Side-chain changes in a minibinder for CheW

The site on the bacterial chemotaxis protein CheW posed a mixed chemical problem. A binder had to satisfy the backbone of an exposed strand, cover nonpolar side chains, and accommodate the acidic and basic residues lying among them. All structures were predictions, and every effect on binding was computed from their interfaces rather than measured.

Target sequence: MSEALLEHAEATGKSSKINASLAGKYLTFCLGQEYYGIAVLKIREIIRLLEITPVPQMPDFIRGVINLRGKIIPVIDLRMRFHLAKADTNERTCIVVVQVELPNGDKTQMGMVVDAVEEVINIALTDMEETPNFGAKLQSHYILGMAKIKGKVKTLLDIDKVVGADALAEVAAATA

Starting minibinder, 78 residues: SNDYRYLFRLDEDGRLVLPGKPGDPNYELVKAFADYVGLDLEDLEVLDDEEDDEVYFVFPGDVTIKTFWKFLDEYENQ

The two are predicted to dock like this:
């Protein structure tokens, strides 16, 4: 970024459009041709795709539950959640287990089926893109921002908001 | 068992963290991975997790997920 552009941003407060707290380390992954990132601090573990036990009368993006060391963990299908095309699983398909903070401050775990994890990258403020008008396809409430890394745009997710506390509570009640 | 089919964890710095309690199949996997990347297992940082009753080995930051995938593909096809 040119020096004049940086000075203009400081003078007008334009740097406030890009949240500096979004810089940091992200685990990137793919769903088809789309790239996403989740803050490493939210990641608990990455595991092989396990047999997922369906739970009736849940939103279609709730694949079901798995038993992880005695804990019942809800598993979501991110392709369904984001209205992407279905795809068959493969040897790279895995479950990314994350810790989600609920609105009341409690923490819980959930798994997300992804096509493949990619890498851990450090996203600097200079990698961030200004958020475009997303239109109707993407819901901005679970998007932290977008970063351009090596010519590819990666959507940074607010994992606390992807599913919603009500859906997670329904799964917990149904499996108790 | 099914509970030990981890690929890995990540620490706060994004380093690969592999479970490998001695006596578990994961121990042989993490030992083989250390050899694969040219490291001695005894030189790695060890994290005990009393809640999970597990032992974790922390790999240096230049050991990447891509390297682990390549290792795992070779390891499991032997």
């Amino acid at each position: 970024m040119s020096e004049a552009l940086l000075e203009h941003a400081e003078a007008t407060g334009k740097s406030s459009k890009i949240n500096a707290s979004l810089a940091g380390k992200y685990l990137t992954f793919c769903l088809g041709q789309e790239y996403y990132g989740i803050a490493v601090l939210k990641i608990r573990e990455i595991i092989r795709l396990l047999e997922i036990t369906p739970v009736p009368q849940m939103p279609d993006f709730i694949r079901g539950v798995i038993n992880l060391r005695g804990k019942i963990i809800p598993v979501i299908d991110l392709r369904m959640r984001f209205h992407l095309a279905k795809a068959d699983t493969n040897e790279r398909t895995c479950i990314v287990v994350v810790q989600v903070e609920l609105p009341n401050g409690d923490k819980t775990q959930m798994g997300m089926v992804v096509d493949a994890v990619e890498e851990v990258i450090n996203i600097a403020l200079t990698d961030m893109e200004e958020t475009p008008n997303f239109g109707a396809k993407l819901q901005s409430h679970y998007i932290l921002g977008m970063a351009k890394i090596k010519g590819k745009v990666k959507t940074l997710l607010d994992i606390d908001k992807v599913v919603g506390a009500d859906a997670l509570a329904e799964v917990a009640a149904a499996t108790a | 068992s099914n509970d030990y089919r981890y690929l890995f964890r990540l620490d706060e710095d994004g380093r690969l963290v592999l479970p490998g309690k001695p006596g578990d199949p994961n121990y042989e996997l993490v030992k083989a991975f250390a050899d694969y990347v040219g490291l001695d297992l005894e030189d790695l940082e060890v994290l005990d997790d009393e809640e999970d009753d597990e032992v974790y080995f922390v790999f240096p930051g230049d050991v990447t997920i891509k390297t682990f995938w390549k290792f795992l593909d070779e390891y499991e096809n032997q």

In the starting design, which served as the first lead, the binder's first strand and the preceding loop paired with the backbone of target Ile46 and Arg48. Its second helix lay against target Arg48, Arg92, Val117 and Glu119. Each round introduced mutations into the current lead, the best binder up to that point.

1. Leu10Glu/Glu76Val was predicted to destabilize the complex severely. Leu10, on the first strand, had nestled among target Leu27, Val40, Ile46 and Val120, while Glu76, on the second helix, had formed a salt bridge with target Arg48. The variant could not be placed reliably. Burying a carboxylate among nonpolar groups was a likely cost, though the lost salt bridge may also have mattered.

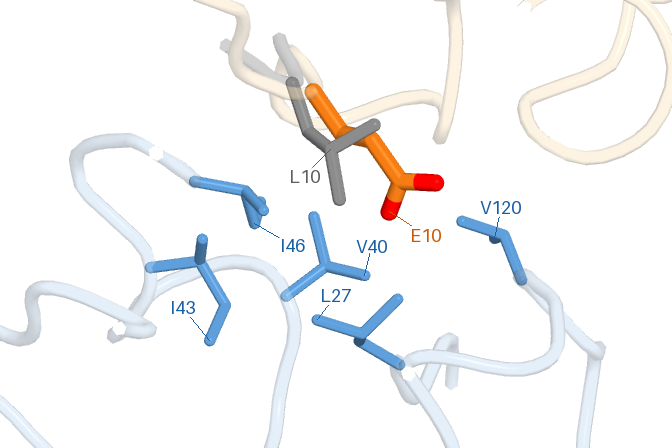
Leu10Glu laid onto the earlier pose, with the old side chain gray, the new one orange, and target Leu27, Val40, Ile46 and Val120 blue. In every panel, a dashed line is a polar contact in that particular model; a bond that most other predictions lack is treated as absent in the text.

2. With Leu10Tyr/Trp69Lys, computed binding went down sharply, and no dependable arrangement emerged. Tyrosine may have been too large and polar for the patch that held leucine. On the second helix, lysine introduced a positive charge where tryptophan had rested against target Arg92 and Val117, so either mutation could have been responsible.

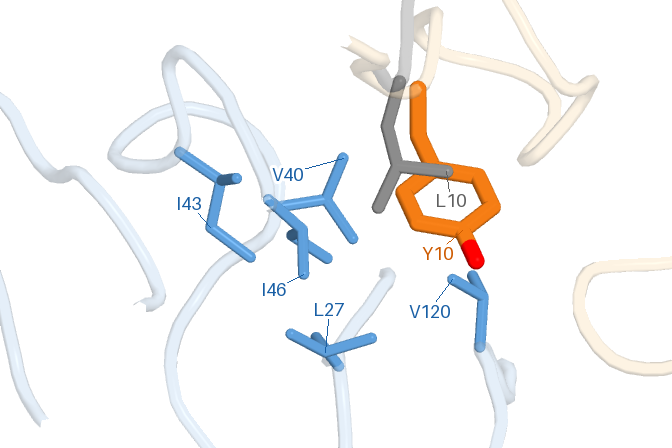
Leu10Tyr beside target Leu27, Val40, Ile46 and Val120.

3. Asp3Tyr/Trp69Phe left computed binding about the same and was not kept. Binder loop position 3 had no consistent partner before or after. Phe69 still touched target Val117 but no longer reached target Arg92, suggesting that the full tryptophan ring was dispensable.

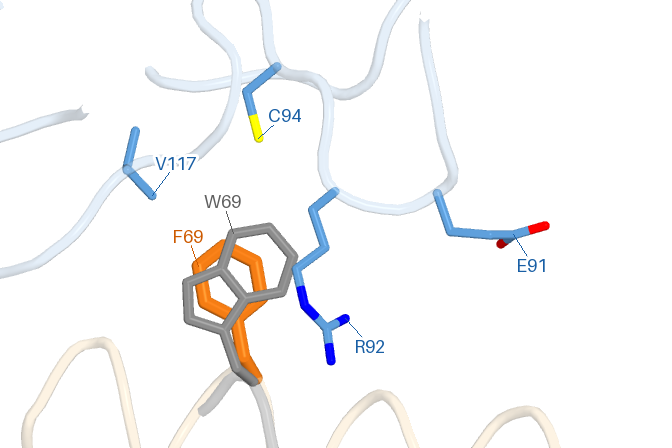
Trp69Phe with target Glu91, Arg92, Cys94 and Val117.

4. Asp3Ala/Glu12Lys made little difference to predicted binding, so the current lead stood. Binder position 3 again lacked a lasting contact. Glu12, in a loop, had leaned on target Leu41, whereas lysine only grazed target Lys25, Val40 and Leu41. This position appeared to accept either charge.

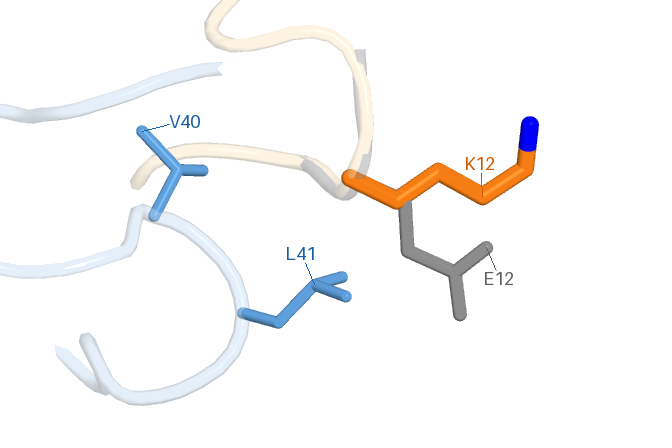
Glu12Lys near target Val40 and Leu41.

5. Phe8Tyr was predicted to impair binding greatly. The strand residue kept its backbone hydrogen bond and packing with target Ile46, but its neighbours shifted. Binder Leu7 lost its packing against that isoleucine, and Leu10 lost target Leu27 and Val40. New contacts with target Glu45 and Arg48 did not compensate. Accommodating the added hydroxyl probably disturbed the strand's nonpolar fit.

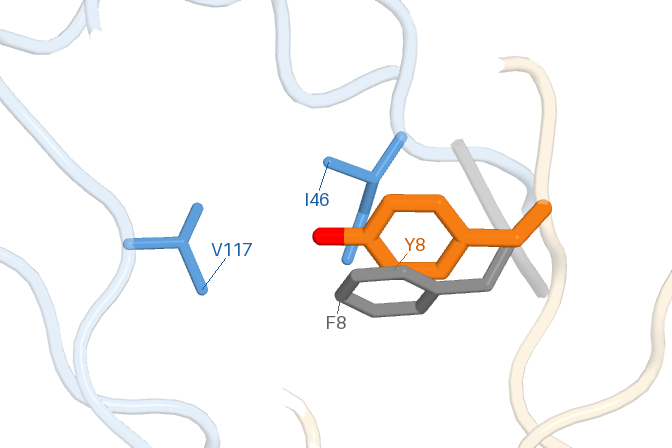
Phe8Tyr alongside target Ile46 and Val117.

6. Arg5Pro had no appreciable effect on computed binding and was not carried forward. Like arginine, proline at this loop position touched target Leu50 and shared a backbone hydrogen bond with target Arg48. Proline has no amide hydrogen, so that bond presumably used its carbonyl.

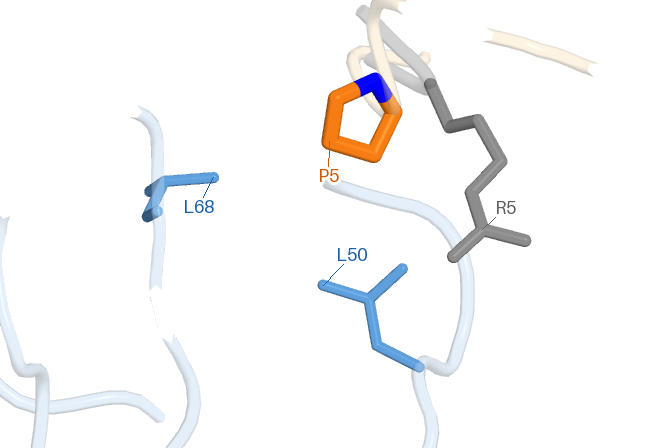
Arg5Pro with target Leu50 and Leu68.

7. Leu7Val/Arg9Ala sent computed binding far down. Leu7 had spanned target Ile46, Ile47 and Arg48, but the shorter valine met target Glu45 and Ile47 and lost the backbone hydrogen bond to Ile46. Alanine gave up Arg9's salt bridge with target Glu45. Both losses plausibly loosened the first strand, despite a new salt bridge between binder Asp73 and target Arg48.

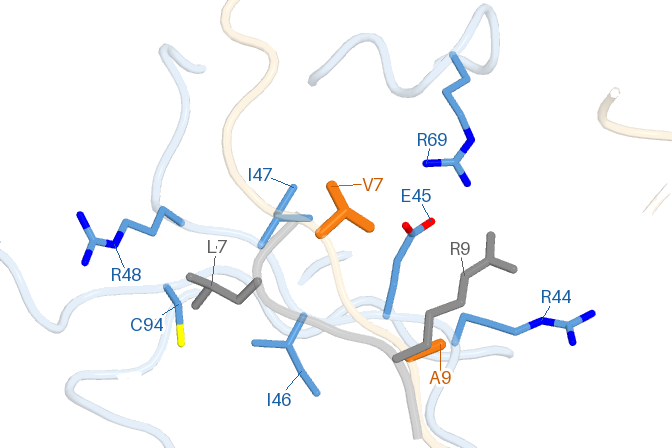
Leu7Val/Arg9Ala along target Arg44, Glu45, Ile46, Ile47 and Arg48.

8. After Asp3Leu, predicted binding was essentially unchanged, and the current lead stayed. Neither side chain settled against CheW. Together with the tyrosine and alanine variants, this suggested that binder position 3 lay outside the working interface.

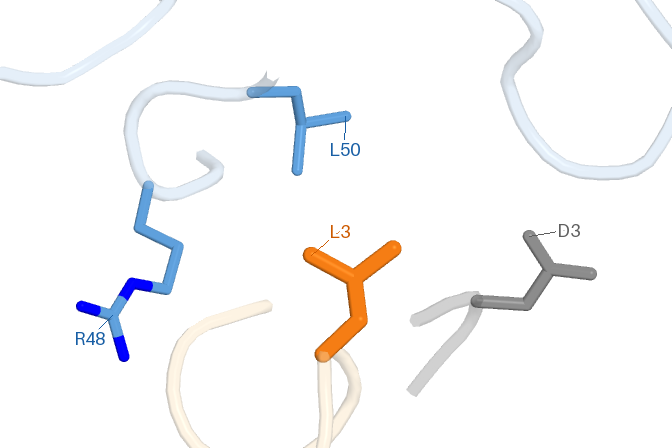
Asp3Leu near target Arg48 and Leu50, with the old binder laid onto the new pose.

9. Ile65Phe/Glu76Gln was predicted to destabilize the complex substantially. On the second helix, Ile65 had touched target Glu119, and phenylalanine also reached target Leu27, Val117, Glu118 and Val120. However, binder Leu10 lost target Leu27 and binder Trp69 lost target Val117, as though the ring had crowded them out. Gln76 also gave up the salt bridge to target Arg48, leaving the cause unresolved.

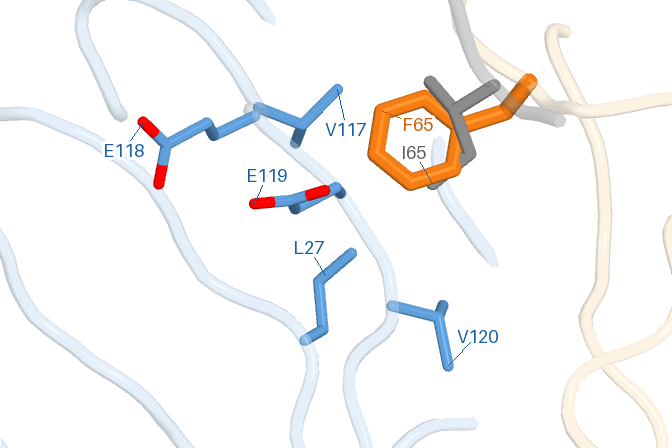
Ile65Phe with target Leu27, Val117, Glu118, Glu119 and Val120.

10. For Arg5Ile/Gly14Trp, computed binding fell steeply, and the binder's placement became uncertain. Gly14, on the second strand, had just brushed target Lys25, Val40 and Val120, probably leaving too little room for an indole ring. A contribution from isoleucine, which replaced the residue touching target Arg48 and Leu50, could not be excluded.

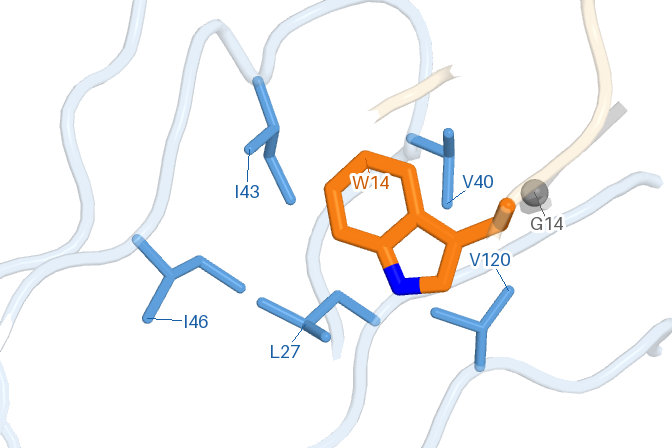
Gly14Trp beside target Leu27, Val40, Ile46 and Val120.

11. Arg9Tyr/Asp11Lys was predicted to impair binding. On the first strand, Tyr9 exchanged the salt bridge with target Glu45 for a hydrogen bond to target Arg69, while position 11 still only skimmed target Val40. Binder Thr64, Ile65 and Lys66 gained contacts with target Glu119, but Asp13 lost its backbone hydrogen bond to target Lys25. The losses apparently outweighed the gains.

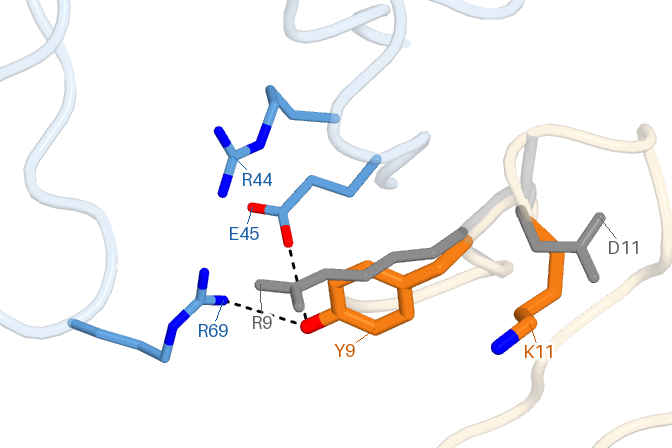
Arg9Tyr/Asp11Lys with target Arg44, Glu45 and Arg69.

12. Gly14Gln/Leu72Val brought a large drop in computed binding, with no trustworthy model of the complex. Glutamine added bulk where glycine had approached target Val40 and Val120, and valine shortened a helix residue that had rested on target Arg48. Crowding at binder position 14 would fit both this round and round 10, although neither isolated it.

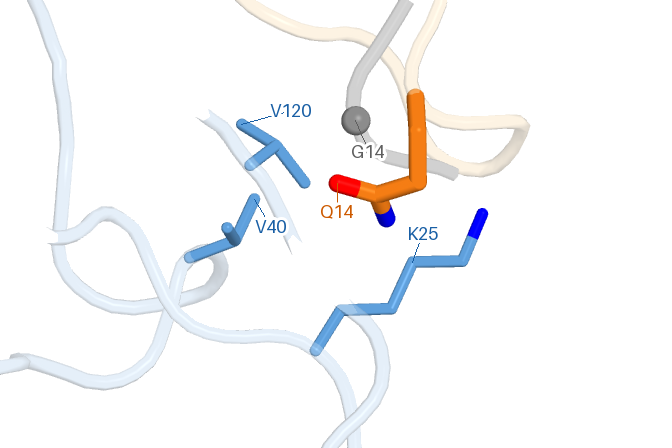
Gly14Gln near target Lys25, Val40 and Val120.

13. Leu10Gly was predicted to destabilize the complex greatly, and the binder had no well-defined position. Glycine removed the side chain that had covered target Leu27, Val40, Ile46 and Val120, and may also have made the strand more flexible. As a single mutation, it gave the clearest evidence that Leu10 acted as an anchor.

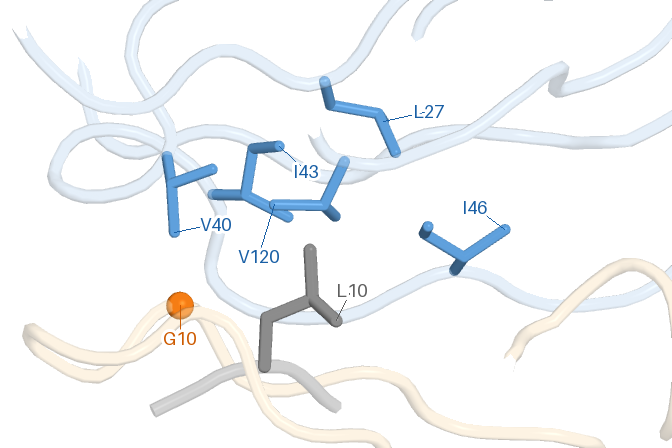
Leu10Gly with target Leu27, Val40, Ile46 and Val120.

14. With Tyr6Gln/Trp69Gln, computed binding went up, and the variant became the current lead. In the loop, Gln6 stayed against target Ile47 and added a hydrogen bond to target Glu45. On the helix, Gln69 kept target Arg92 but lost Val117, and binder Leu10 slipped off target Ile46. Neutral amides may have suited these charged surroundings better than aromatic rings, but neither mutation was tested alone.

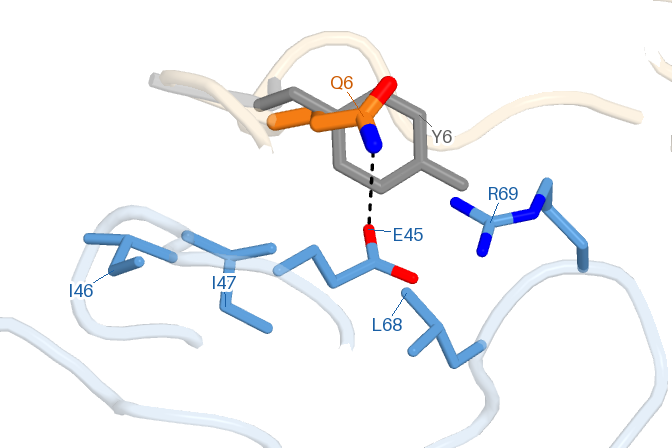
Tyr6Gln beside target Glu45, Ile47, Leu68 and Arg69.

15. Arg5Lys/Ile65Glu was predicted to impair binding severely relative to the new lead. Lys5 lost both the backbone hydrogen bond to target Arg48 and the contact with target Leu50. Glu65 gained packing and a hydrogen bond to the backbone of target Val120, yet sat against the acidic target Glu119. A detached loop and charge repulsion were both plausible causes.

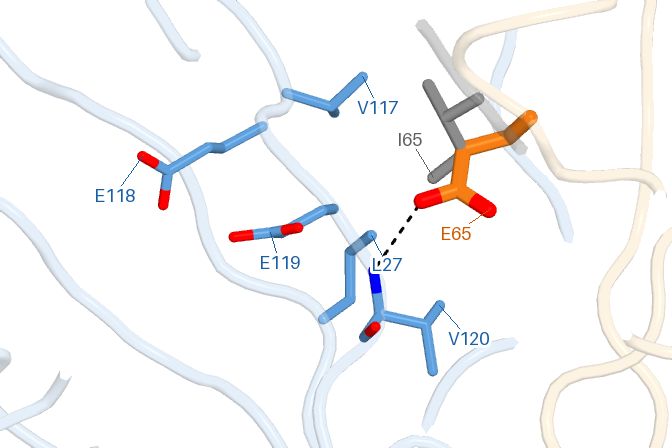
Ile65Glu with target Leu27, Glu118, Glu119 and Val120.

16. Phe8Met lowered computed binding. Methionine preserved both the backbone hydrogen bond and the packing with target Ile46, so the contacts did not explain the decline. Given the earlier tyrosine result, the position may have needed the particular shape of an unsubstituted phenyl ring.

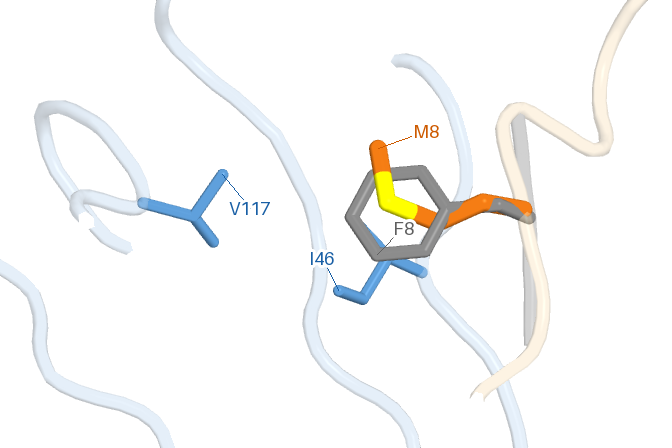
Phe8Met alongside target Ile46 and Val117.

17. Arg9Gln/Gln69Arg was predicted to destabilize the complex. Gln9 still touched target Glu45 and removed a positive charge from the vicinity of target Arg69. The binder's new Arg69 hydrogen-bonded to the backbone of target Val117, and the backbone of binder Ile65 bonded to target Glu119. However, the new arginine lay close to target Arg92, and repulsion may have outweighed those gains.

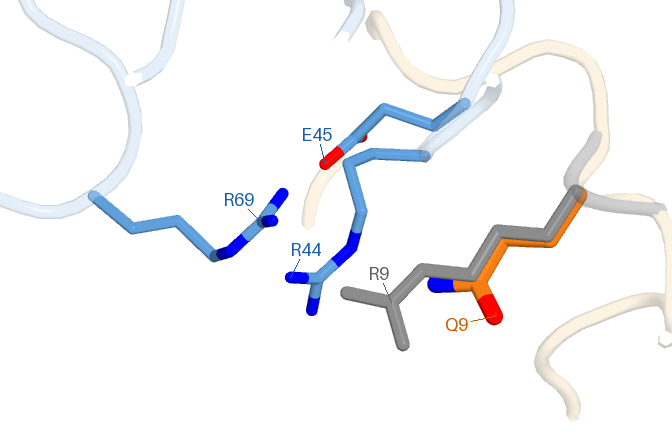
Arg9Gln near target Arg44, Glu45 and Arg69.

18. Arg5Pro was predicted to improve binding, and the variant became the current lead. Proline retained the backbone hydrogen bond with target Arg48 and the contact with target Leu50. Elsewhere, binder Gln69 gained a hydrogen bond to the backbone of target Val117, while Asp13 lost its bond to target Lys25. Because the same mutation was neutral in round 6, any benefit from stiffening the loop seemed to depend on the Tyr6Gln/Trp69Gln background.

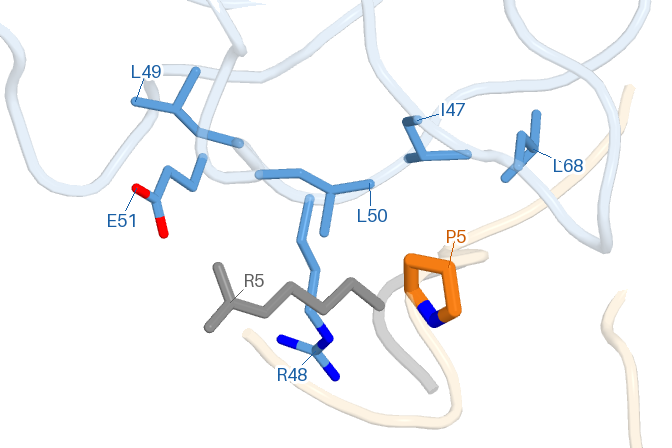
Arg5Pro with target Ile47, Arg48, Leu50 and Leu68.

The best design overall carried Arg5Pro/Tyr6Gln/Trp69Gln and was predicted to bind far better than the starting minibinder.

Final sequence: SNDYPQLFRLDEDGRLVLPGKPGDPNYELVKAFADYVGLDLEDLEVLDDEEDDEVYFVFPGDVTIKTFQKFLDEYENQ

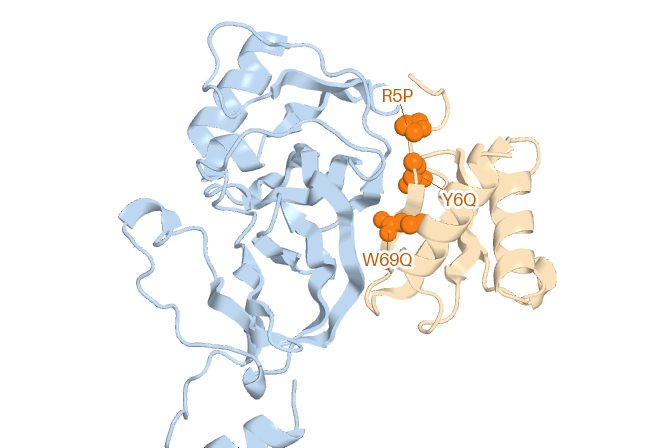
The whole final complex, with CheW pale blue, the binder pale orange, and the side chains changed by Arg5Pro/Tyr6Gln/Trp69Gln as orange spheres.

The predictions favored a binder that paired its backbone with CheW, through Leu7 and Phe8 to target Ile46 and through position 5 to target Arg48. Closely fitting nonpolar side chains supported this pairing, most clearly Phe8 against target Ile46 and Leu10 against target Leu27, Val40 and Val120. Keeping binder Leu7, Arg9, Gly14, Ile65 and Glu76 was also favored, although those positions changed only alongside other mutations. Binder positions 3 and 12 tolerated the substitutions tried.

Around this core, the predictions favored the combination of Gln6 facing target Glu45 and Gln69 facing target Arg92 and Val117, with Pro5 helping once both were present. In the final model, binder Glu51, Asp52, Asp73 and Glu76 formed salt bridges with target Lys71, Arg69, Arg92 and Arg48, respectively, suggesting a preference for acidic partners along the basic rim. The changes to avoid, on this computed evidence, were removing Leu10 or making it polar, replacing Phe8, adding bulk at binder positions 14 or 65, and placing like charges beside target Arg92 or Glu119.